The starting design is a 66-residue minibinder modelled against a type II secretion system protein E domain-containing protein from Enterobacteriaceae. All structures and binding effects here are computed predictions, not measurements.

Target: MKIRWNTFWGENDLLPPHQAEIGRDVESFAAGLRSAVRRNPDIIGIGEIRDYETADAAVRAGNTGHFCIGTMHTKSPGETFARLLGLFPPEIRDSMAAATLSPVQFILVQVPVRTNDGGRQAVREYIVITDELRDTLSRQSHATWGHYIDEIIRKEKRRIRDQVLTMYQTGSIEASEAALFIPAGEFPK

Starting design: MIIIIFFLPKKKDKKKILAFLDVLEEELSDDPEIQKKIREAKEEIKNGNEDLNEEFPVEMERIFRR

This is the structural model for those sequences.
Amino acid sequence: MKIRWNTFWGENDLLPPHQAEIGRDVESFAAGLRSAVRRNPDIIGIGEIRDYETADAAVRAGNTGHFCIGTMHTKSPGETFARLLGLFPPEIRDSMAAATLSPVQFILVQVPVRTNDGGRQAVREYIVITDELRDTLSRQSHATWGHYIDEIIRKEKRRIRDQVLTMYQTGSIEASEAALFIPAGEFPK
Amino acid sequence: MIIIIFFLPKKKDKKKILAFLDVLEEELSDDPEIQKKIREAKEEIKNGNEDLNEEFPVEMERIFRR
């Protein structure tokens, strides 16, 4: 009997409702992802990775040669590993760190912002786990991976706040929206 | 805030990379500039060689870095 990994991806795996306005826009991202995954039968959609079972399934799928996509609630690409590993018991966390690092190739964070034309636009952070980055991370404690990854993004000026600042400077968003992402001391002038 | 984590096998082929780009194209449909870059990357992949492990990070940087 063949196990169909796509059964982990359900339409009811939406984000919690307590994040009402962000949640509606994030639900739109999740719905789009579900739709795209459904149209691509070679992809295993895990849905939200929220417990040991879903985290273990995603890591195992990747290590056995499957293309797998999962979602999480975190604030940055760097926080992803710590949050994912936190779903495993502490006593196996070191071995799961190595097992997780191997198949993770790309992490994308999306946050909607309100634009002055009355619409919404996603701002994004990403990291590609290249073989060079994977090798570097493997030589240090997994406790440091989040900071290391987010420092790459910061040094390359690819943080969400960097994108938001540009959008504000070009008139695409209001100061009140930009202030949700940019500390007051970092506003120009 | 949603993080999308892509678990891909170490050995990537055209089929897997094109499936990955199909998902990104739909998920990122709100950004016409990224959409254009994804379509260009798909055409390069379709016309390129079979082993794309070295090209995956290059194509991702091309799509997302402005």

The binder's N-terminal strand lies between two target strands, forming backbone hydrogen bonds with Cys68, Gly70 and Met72 on one side and Gln105, Phe106, Leu108 and Gln110 on the other. Its first helix covers the target's Ile43, Phe67 and Ile69, and its third covers Phe106, Tyr126 and Val128. Each trial mutates the working design, the best so far. Mutated residues are always the binder's, and the residues they contact are the target's.

How would predicted binding shift if the binder took on Ile4 to Ala and Asp31 to Asn?

Prediction: It would probably not shift, and the working design stands. In the strand, Ala4 gives up contact with Leu33 but keeps the backbone bond to Leu108, suggesting that the side chain matters little in this pose. Loop position 31 only grazes Arg124 either way.

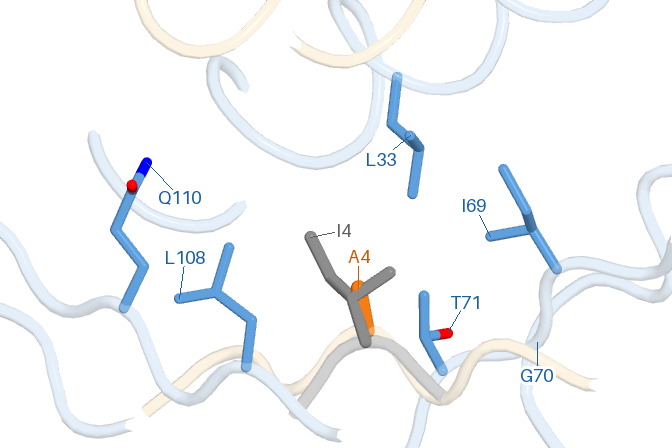
Ile4 to Ala near target Leu33 and Leu108, with the old side chain gray, the new one orange and target residues blue. The close-ups each come from a single predicted structure, whose polar contacts are dashed; some don't hold up in repeat predictions, and the text doesn't count them.

Would one anticipate the Pro57 to Arg variant to bind less well than the working design?

Prediction: No; one would anticipate better binding, and the mutation is kept. Pro57, in the third helix, touches Thr130, while the longer arginine also reaches Val128. Removing a proline may steady the helix too.

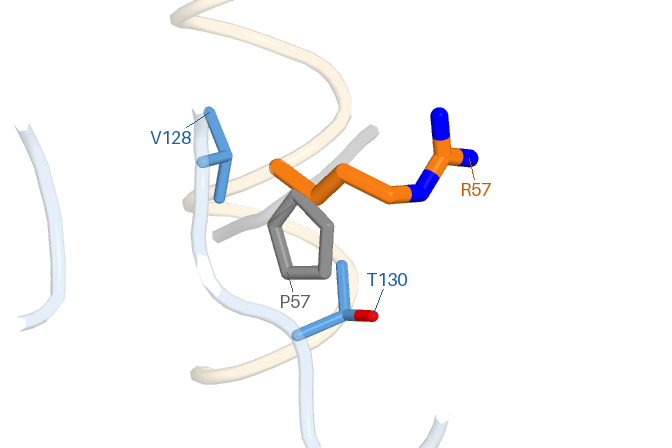
Pro57 to Arg beside target Val128 and Thr130.

Is a variant with Ile4 to Thr, Ile5 to Leu and Leu8 to Phe expected to bind worse than the working design?

Prediction: No, it is about equivalent and is not adopted. All three positions keep their backbone bonds. Leu5 trades Met72 for Leu84 and Ile107, remaining in greasy company, while Phe8, just past the strand, rests on Phe67 and Gln105 as leucine did.

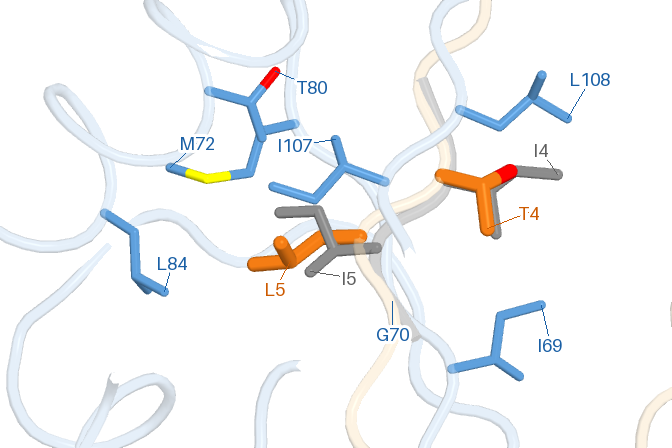
Ile5 to Leu and Ile4 to Thr near target Met72, Leu84, Ile107 and Leu108.

Going by the models, is Ile4 to Thr alone something I'd regret ordering?

Prediction: Not really; binding is essentially unchanged, and the working design stays. Threonine, branched like isoleucine, suits a strand and preserves the backbone bond to Leu108. As with alanine, this pose seems to ask little of the side chain.

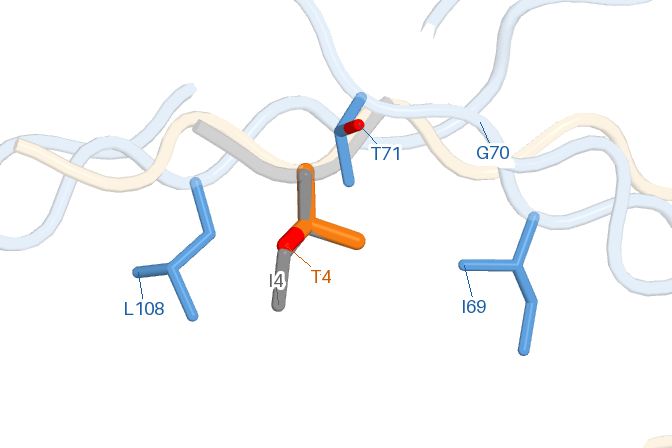
Ile4 to Thr beside target Ile69 and Leu108.

Could you check whether Phe56 to Glu with Phe64 to Arg gives the target a stronger predicted partner?

Prediction: No, a far weaker one, which is dropped. In the working design's third helix, Phe56 lies against Phe106 and Val128, and Phe64 against Phe106, Leu108, Arg124 and Tyr126. The variant cannot be placed reliably. Charges probably suit this largely hydrophobic face poorly, though the two mutations cannot be separated.

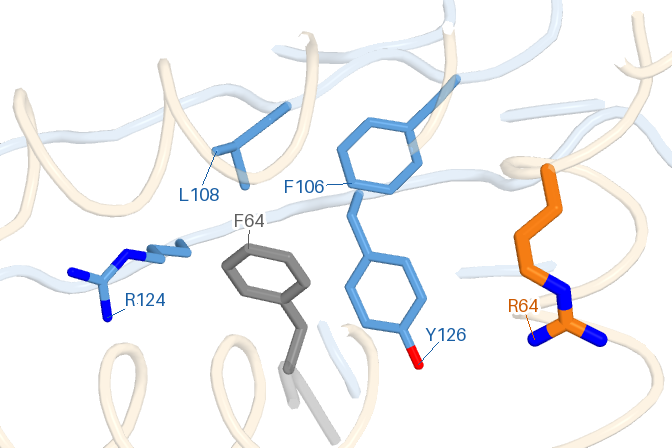
Phe64 to Arg, laid onto the earlier pose, near target Phe106, Leu108, Arg124 and Tyr126.

What would Ile3 to Val, Ala19 to Pro and Ile34 to Met do to predicted binding?

Prediction: It would likely weaken greatly, so none is kept. The binder moves on the target. Val3 in the strand loses His73, Met34 in the second helix slips away from Arg124, and Pro19 presses on Asn40 and Ile43, where alanine made little contact. Proline may distort the first helix, whose Lys15 loses its salt bridge to the target's Asp42.

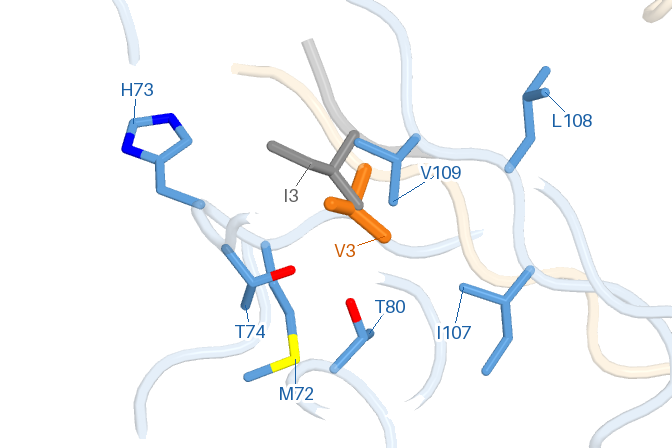
Ile3 to Val near target Met72, His73, Thr74 and Val109.

Would one anticipate weaker binding from Asn53 to Leu with Met60 to Leu?

Prediction: No; better binding is anticipated, and both join the working design. In the third helix, Leu53 brushes Gln105 where asparagine brushed Asp131, and Leu60 keeps Phe106 but loses Val128. These contacts do not explain the gain, although leucine is a good helix former.

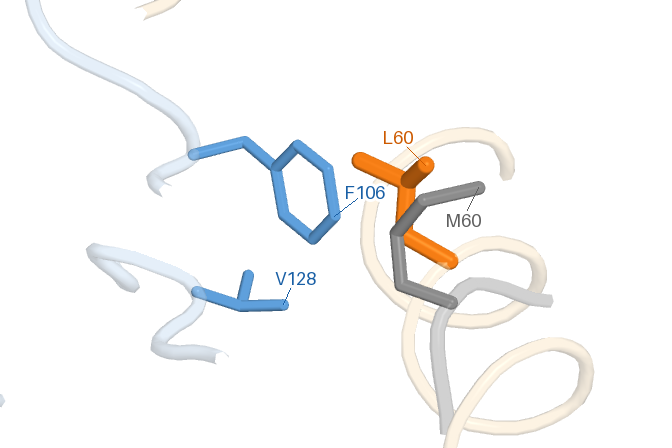
Met60 to Leu beside target Phe106 and Val128.

Is the variant with Ile2 to Tyr, Ile5 to Arg and Arg57 to Glu expected to be worse at binding?

Prediction: Yes, far worse, and it is set aside. Tyr2 keeps the backbone bond to Gln110. Arg5 brings a charge among Met72, Thr80 and Ile107, where isoleucine seems a more natural fit. Glu57 forfeits the hydrogen bond to Gln105 and salt bridge to Asp131 that Arg57 makes in the working design. Either of these last two changes could be costly.

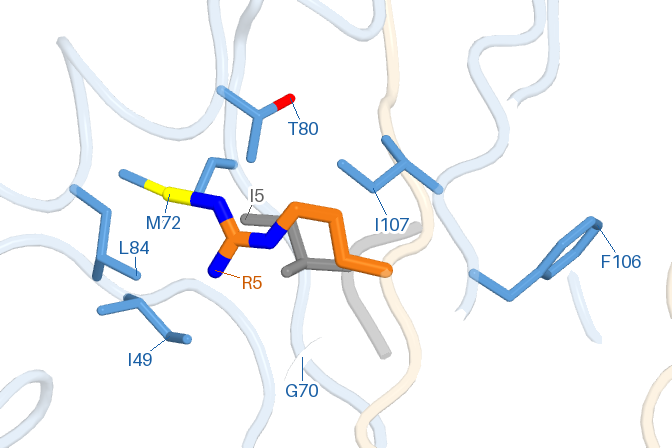
Ile5 to Arg among target Met72, Thr80 and Ile107.

On the computed evidence, would I regret ordering Ile2 to Val, Phe7 to Ala and Asp31 to Arg?

Prediction: Probably; binding gets much worse, and the working design stays. Val2 loses the backbone bond to Gln110. At the strand's end, Phe7 nestles among Ala58, Val59, Cys68, Pro103 and Val104, a hydrophobic site that alanine hardly reaches. Arg31 turns a salt bridge with Arg124 into a meeting of like charges. Each could contribute.

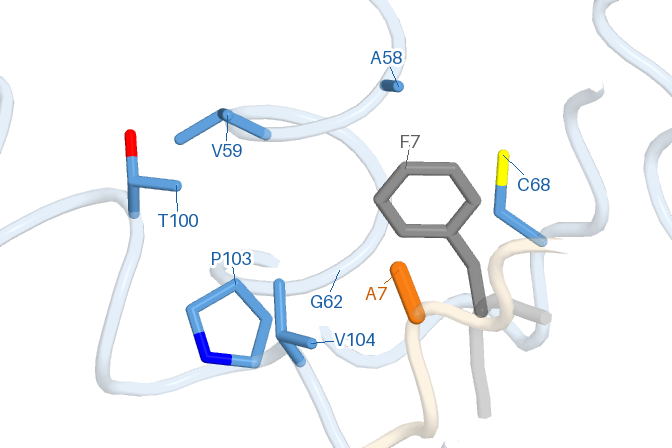
Phe7 to Ala near target Ala58, Val59, Cys68, Pro103 and Val104.

Could you check whether Ile2 to Ala, Ile5 to Leu and Phe6 to Ile make a stronger predicted partner?

Prediction: Yes, a stronger one, and all three are carried forward. The strand slides by one residue. Ala2 swaps its backbone partner from Gln110 to Met72, Leu5 from Gly70 to Gln105 and Phe106, and Ile6 from Phe106 to Cys68. Ile6 now touches Pro103, while the binder's Ile4 inherits the site against the target's Met72 and Thr80. The new alignment may fit better, but no single mutation can take the credit.

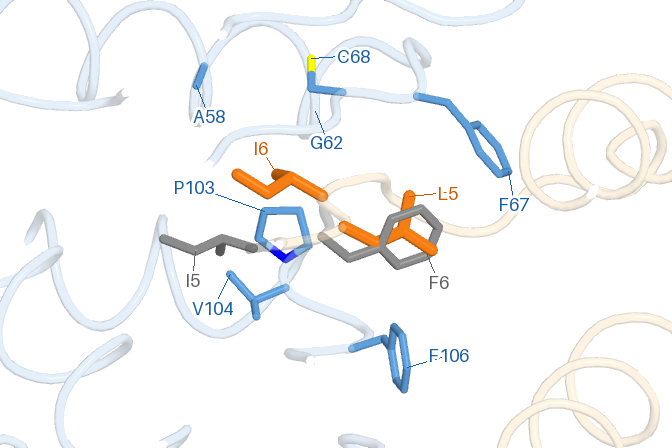
Phe6 to Ile and Ile5 to Leu, with the old binder laid onto the new pose, near target Cys68, Pro103 and Phe106.

How would predicted binding shift with Ile4 to Thr and Lys16 to Gln?

Prediction: It would likely weaken sharply, so neither is kept. Thr4 leaves Gly70, Met72 and Thr80 and bonds to Leu108, as in the old alignment. Gln16, in the first helix, stays near Asp42 but loses Phe67 and the bond to Gly65's backbone. Threonine's earlier harmlessness may not survive position 4's move into a hydrophobic site.

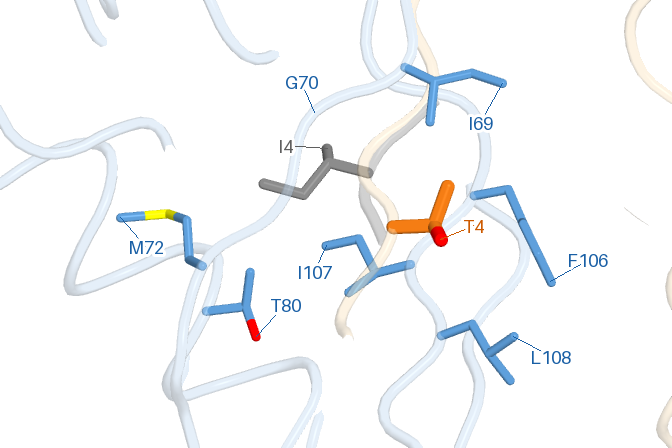
Ile4 to Thr near target Gly70, Met72, Thr80 and Leu108.

Would one anticipate the variant with Ile3 to Glu and Lys16 to Gln to bind less well?

Prediction: Yes, much weaker binding is anticipated, and it is dropped. The binder's Ile3 rests on the target's own Ile3 and bonds to Leu108's backbone. Glu3 loses both and turns to the target's Met1, suggesting a loosened strand. Gln16 again gives up Phe67 and Gly65.

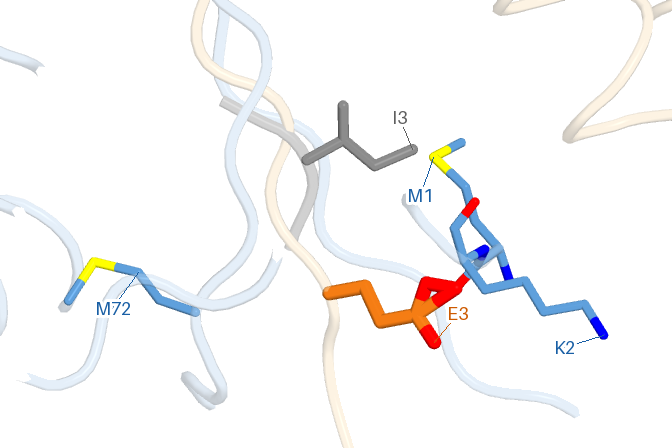
Ile3 to Glu, with the old binder laid onto the new pose, near target Met1, Lys2 and Met72.

Is Ile3 to Glu with Ile4 to Thr expected to bind worse than the working design?

Prediction: Yes, far worse, and neither is adopted. The pose changes, with Glu3 switching its backbone bond from Leu108 to Gln110, and Thr4 from Gly70 to Met72. Thr4 also bonds to Thr74, but new polar contacts apparently cannot make up for the lost alignment.

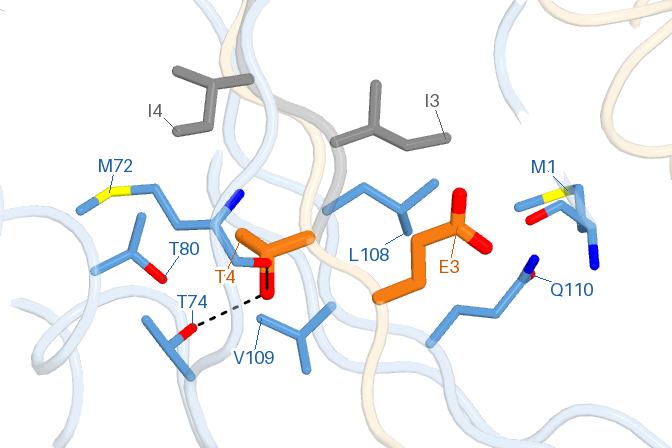
Ile4 to Thr and Ile3 to Glu, with the old binder laid onto the new pose, near target Met72, Thr74 and Gln110.

Going by the models, is Ile3 to Glu alone something I'd regret ordering?

Prediction: Probably; binding falls steeply, so isoleucine stays. Glu3 keeps the backbone bond to Leu108 and adds a hydrogen bond to Gln110, yet loses contact with the target's Ile3. The binder's Met1 also lets go of the target's Met1 and Thr71. Hydrophobic packing here seems to anchor the strand's tip, and its loss could account for the previous two results.

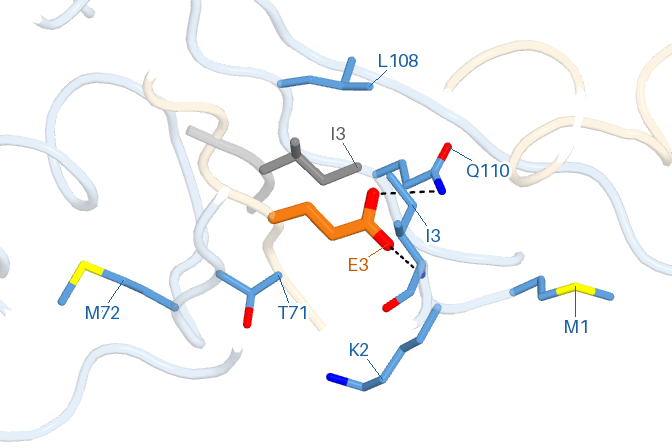
Ile3 to Glu near target Ile3, Leu108 and Gln110.

Could you check whether Ile4 to Ser, Lys16 to Trp and Glu27 to Ile give a stronger predicted partner?

Prediction: No, a much weaker one, which is discarded. The binder repositions, and Ser4 moves its backbone bond from Gly70 to Met72, also bonding to Thr74 and Thr80. In the first helix, Trp16 keeps Asp42 and Phe67 but loses the Gly65 bond, while Ile27 leaves Lys2 and Ile3 for Phe29 and Leu33. A small polar residue at position 4 may fail to hold the alignment.

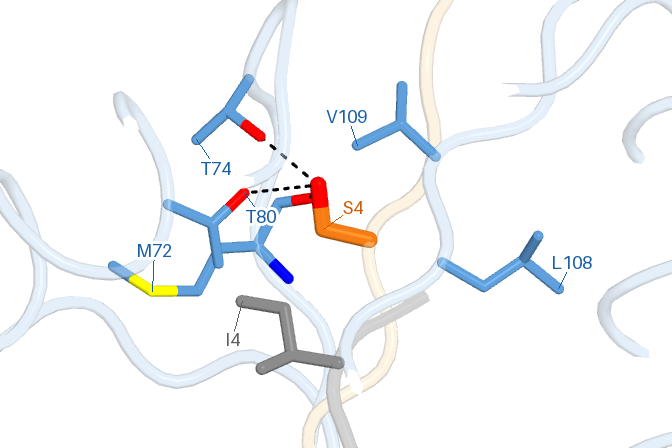
Ile4 to Ser, with the old binder laid onto the new pose, near target Met72, Thr74 and Thr80.

How would predicted binding respond to Ile4 to Thr, Phe7 to Val and Ser29 to Gly?

Prediction: It would likely weaken greatly, leaving the working design in place. Thr4 retains Thr80 but loses Met72 and the Gly70 bond. Val7 still touches Phe67 but gives up phenylalanine's backbone bonds to Pro103 and Gln105. Loop position 29 has no lasting contact either way, so a loosened strand is the likelier explanation.

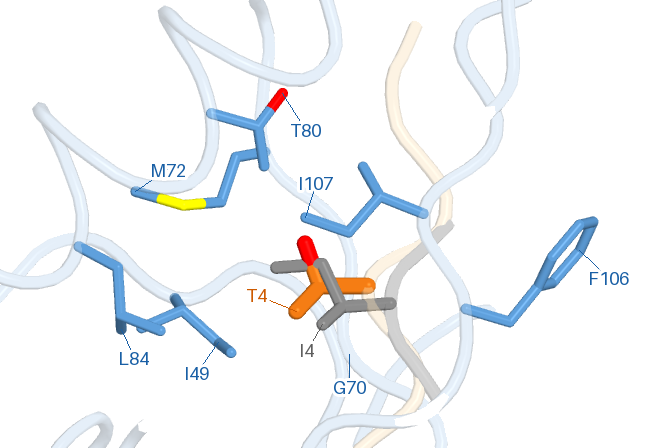
Ile4 to Thr near target Gly70, Met72 and Thr80.

Would one anticipate weaker binding from Ile4 to Tyr, Glu27 to Asn and Glu61 to Asp?

Prediction: Yes, weaker binding is anticipated, and none is kept. Tyr4 abandons Gly70, Met72 and Thr80 for Leu108, perhaps because its ring fits isoleucine's site poorly. Asn27 loses Lys2 and Ile3 and only skims Trp9. In the third helix, the shorter Asp61 keeps its bond to Tyr126 but loses Val128.

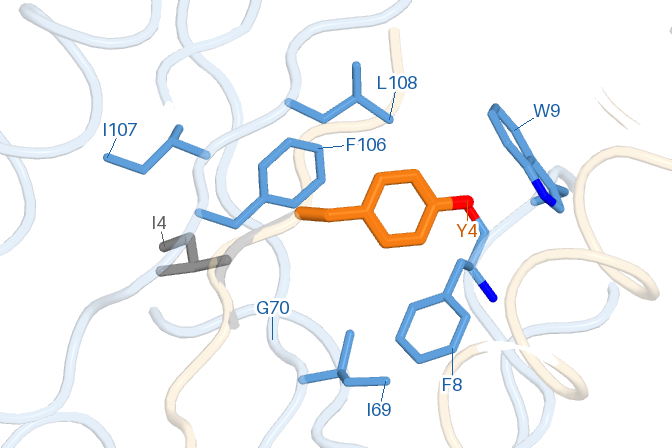
Ile4 to Tyr near target Gly70, Phe106 and Leu108.

The best design overall carries Ile2 to Ala, Ile5 to Leu, Phe6 to Ile, Asn53 to Leu, Pro57 to Arg and Met60 to Leu. It is predicted to bind far better than the start, with a confidently modelled interface.

Final design: MAIILIFLPKKKDKKKILAFLDVLEEELSDDPEIQKKIREAKEEIKNGNEDLLEEFRVELERIFRR

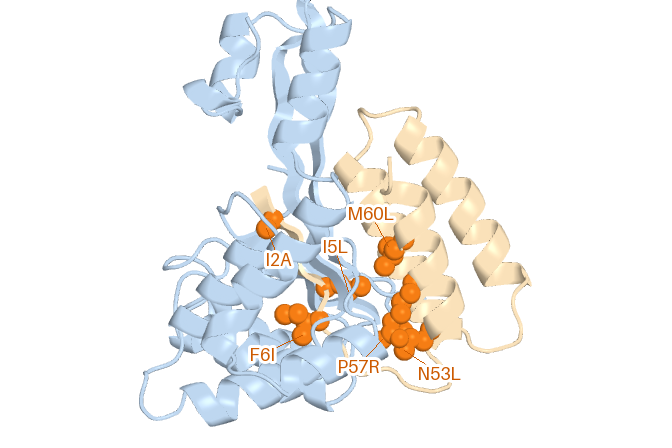
The whole final complex, with the target pale blue, the binder pale orange and side chains that differ from the start as orange spheres.

The predictions favor a hydrophobic binder strand paired along both edges, with the target's Cys68 to Met72 on one side and Gln105 to Gln110 on the other. In the final alignment, binder position 3 favors isoleucine against the target's Ile3, and position 4 appears to favor it against Met72 and Thr80, although that preference is only tested alongside other mutations. The binder's Ala2, Leu5 and Ile6 succeed as a set, and its Phe7 rests on the target's Phe67 and Gln105.

Around the strand, the models favor hydrophobic binder residues at 20, 60 and 64 covering the target's Phe106, with polar and charged partners at the rim: binder Lys15 and Lys16 by target Asp42, Glu27 by Ile3's backbone, Asp31 by Arg124, Arg57 by Asp131 and Glu61 by Tyr126. They disfavor glutamate at binder position 3. Less certainly, they disfavor polar replacements at 4, smaller residues at 7, proline within the first helix and charges at 56 and 64. A mutation tolerated in one strand alignment needs checking again when the strand moves.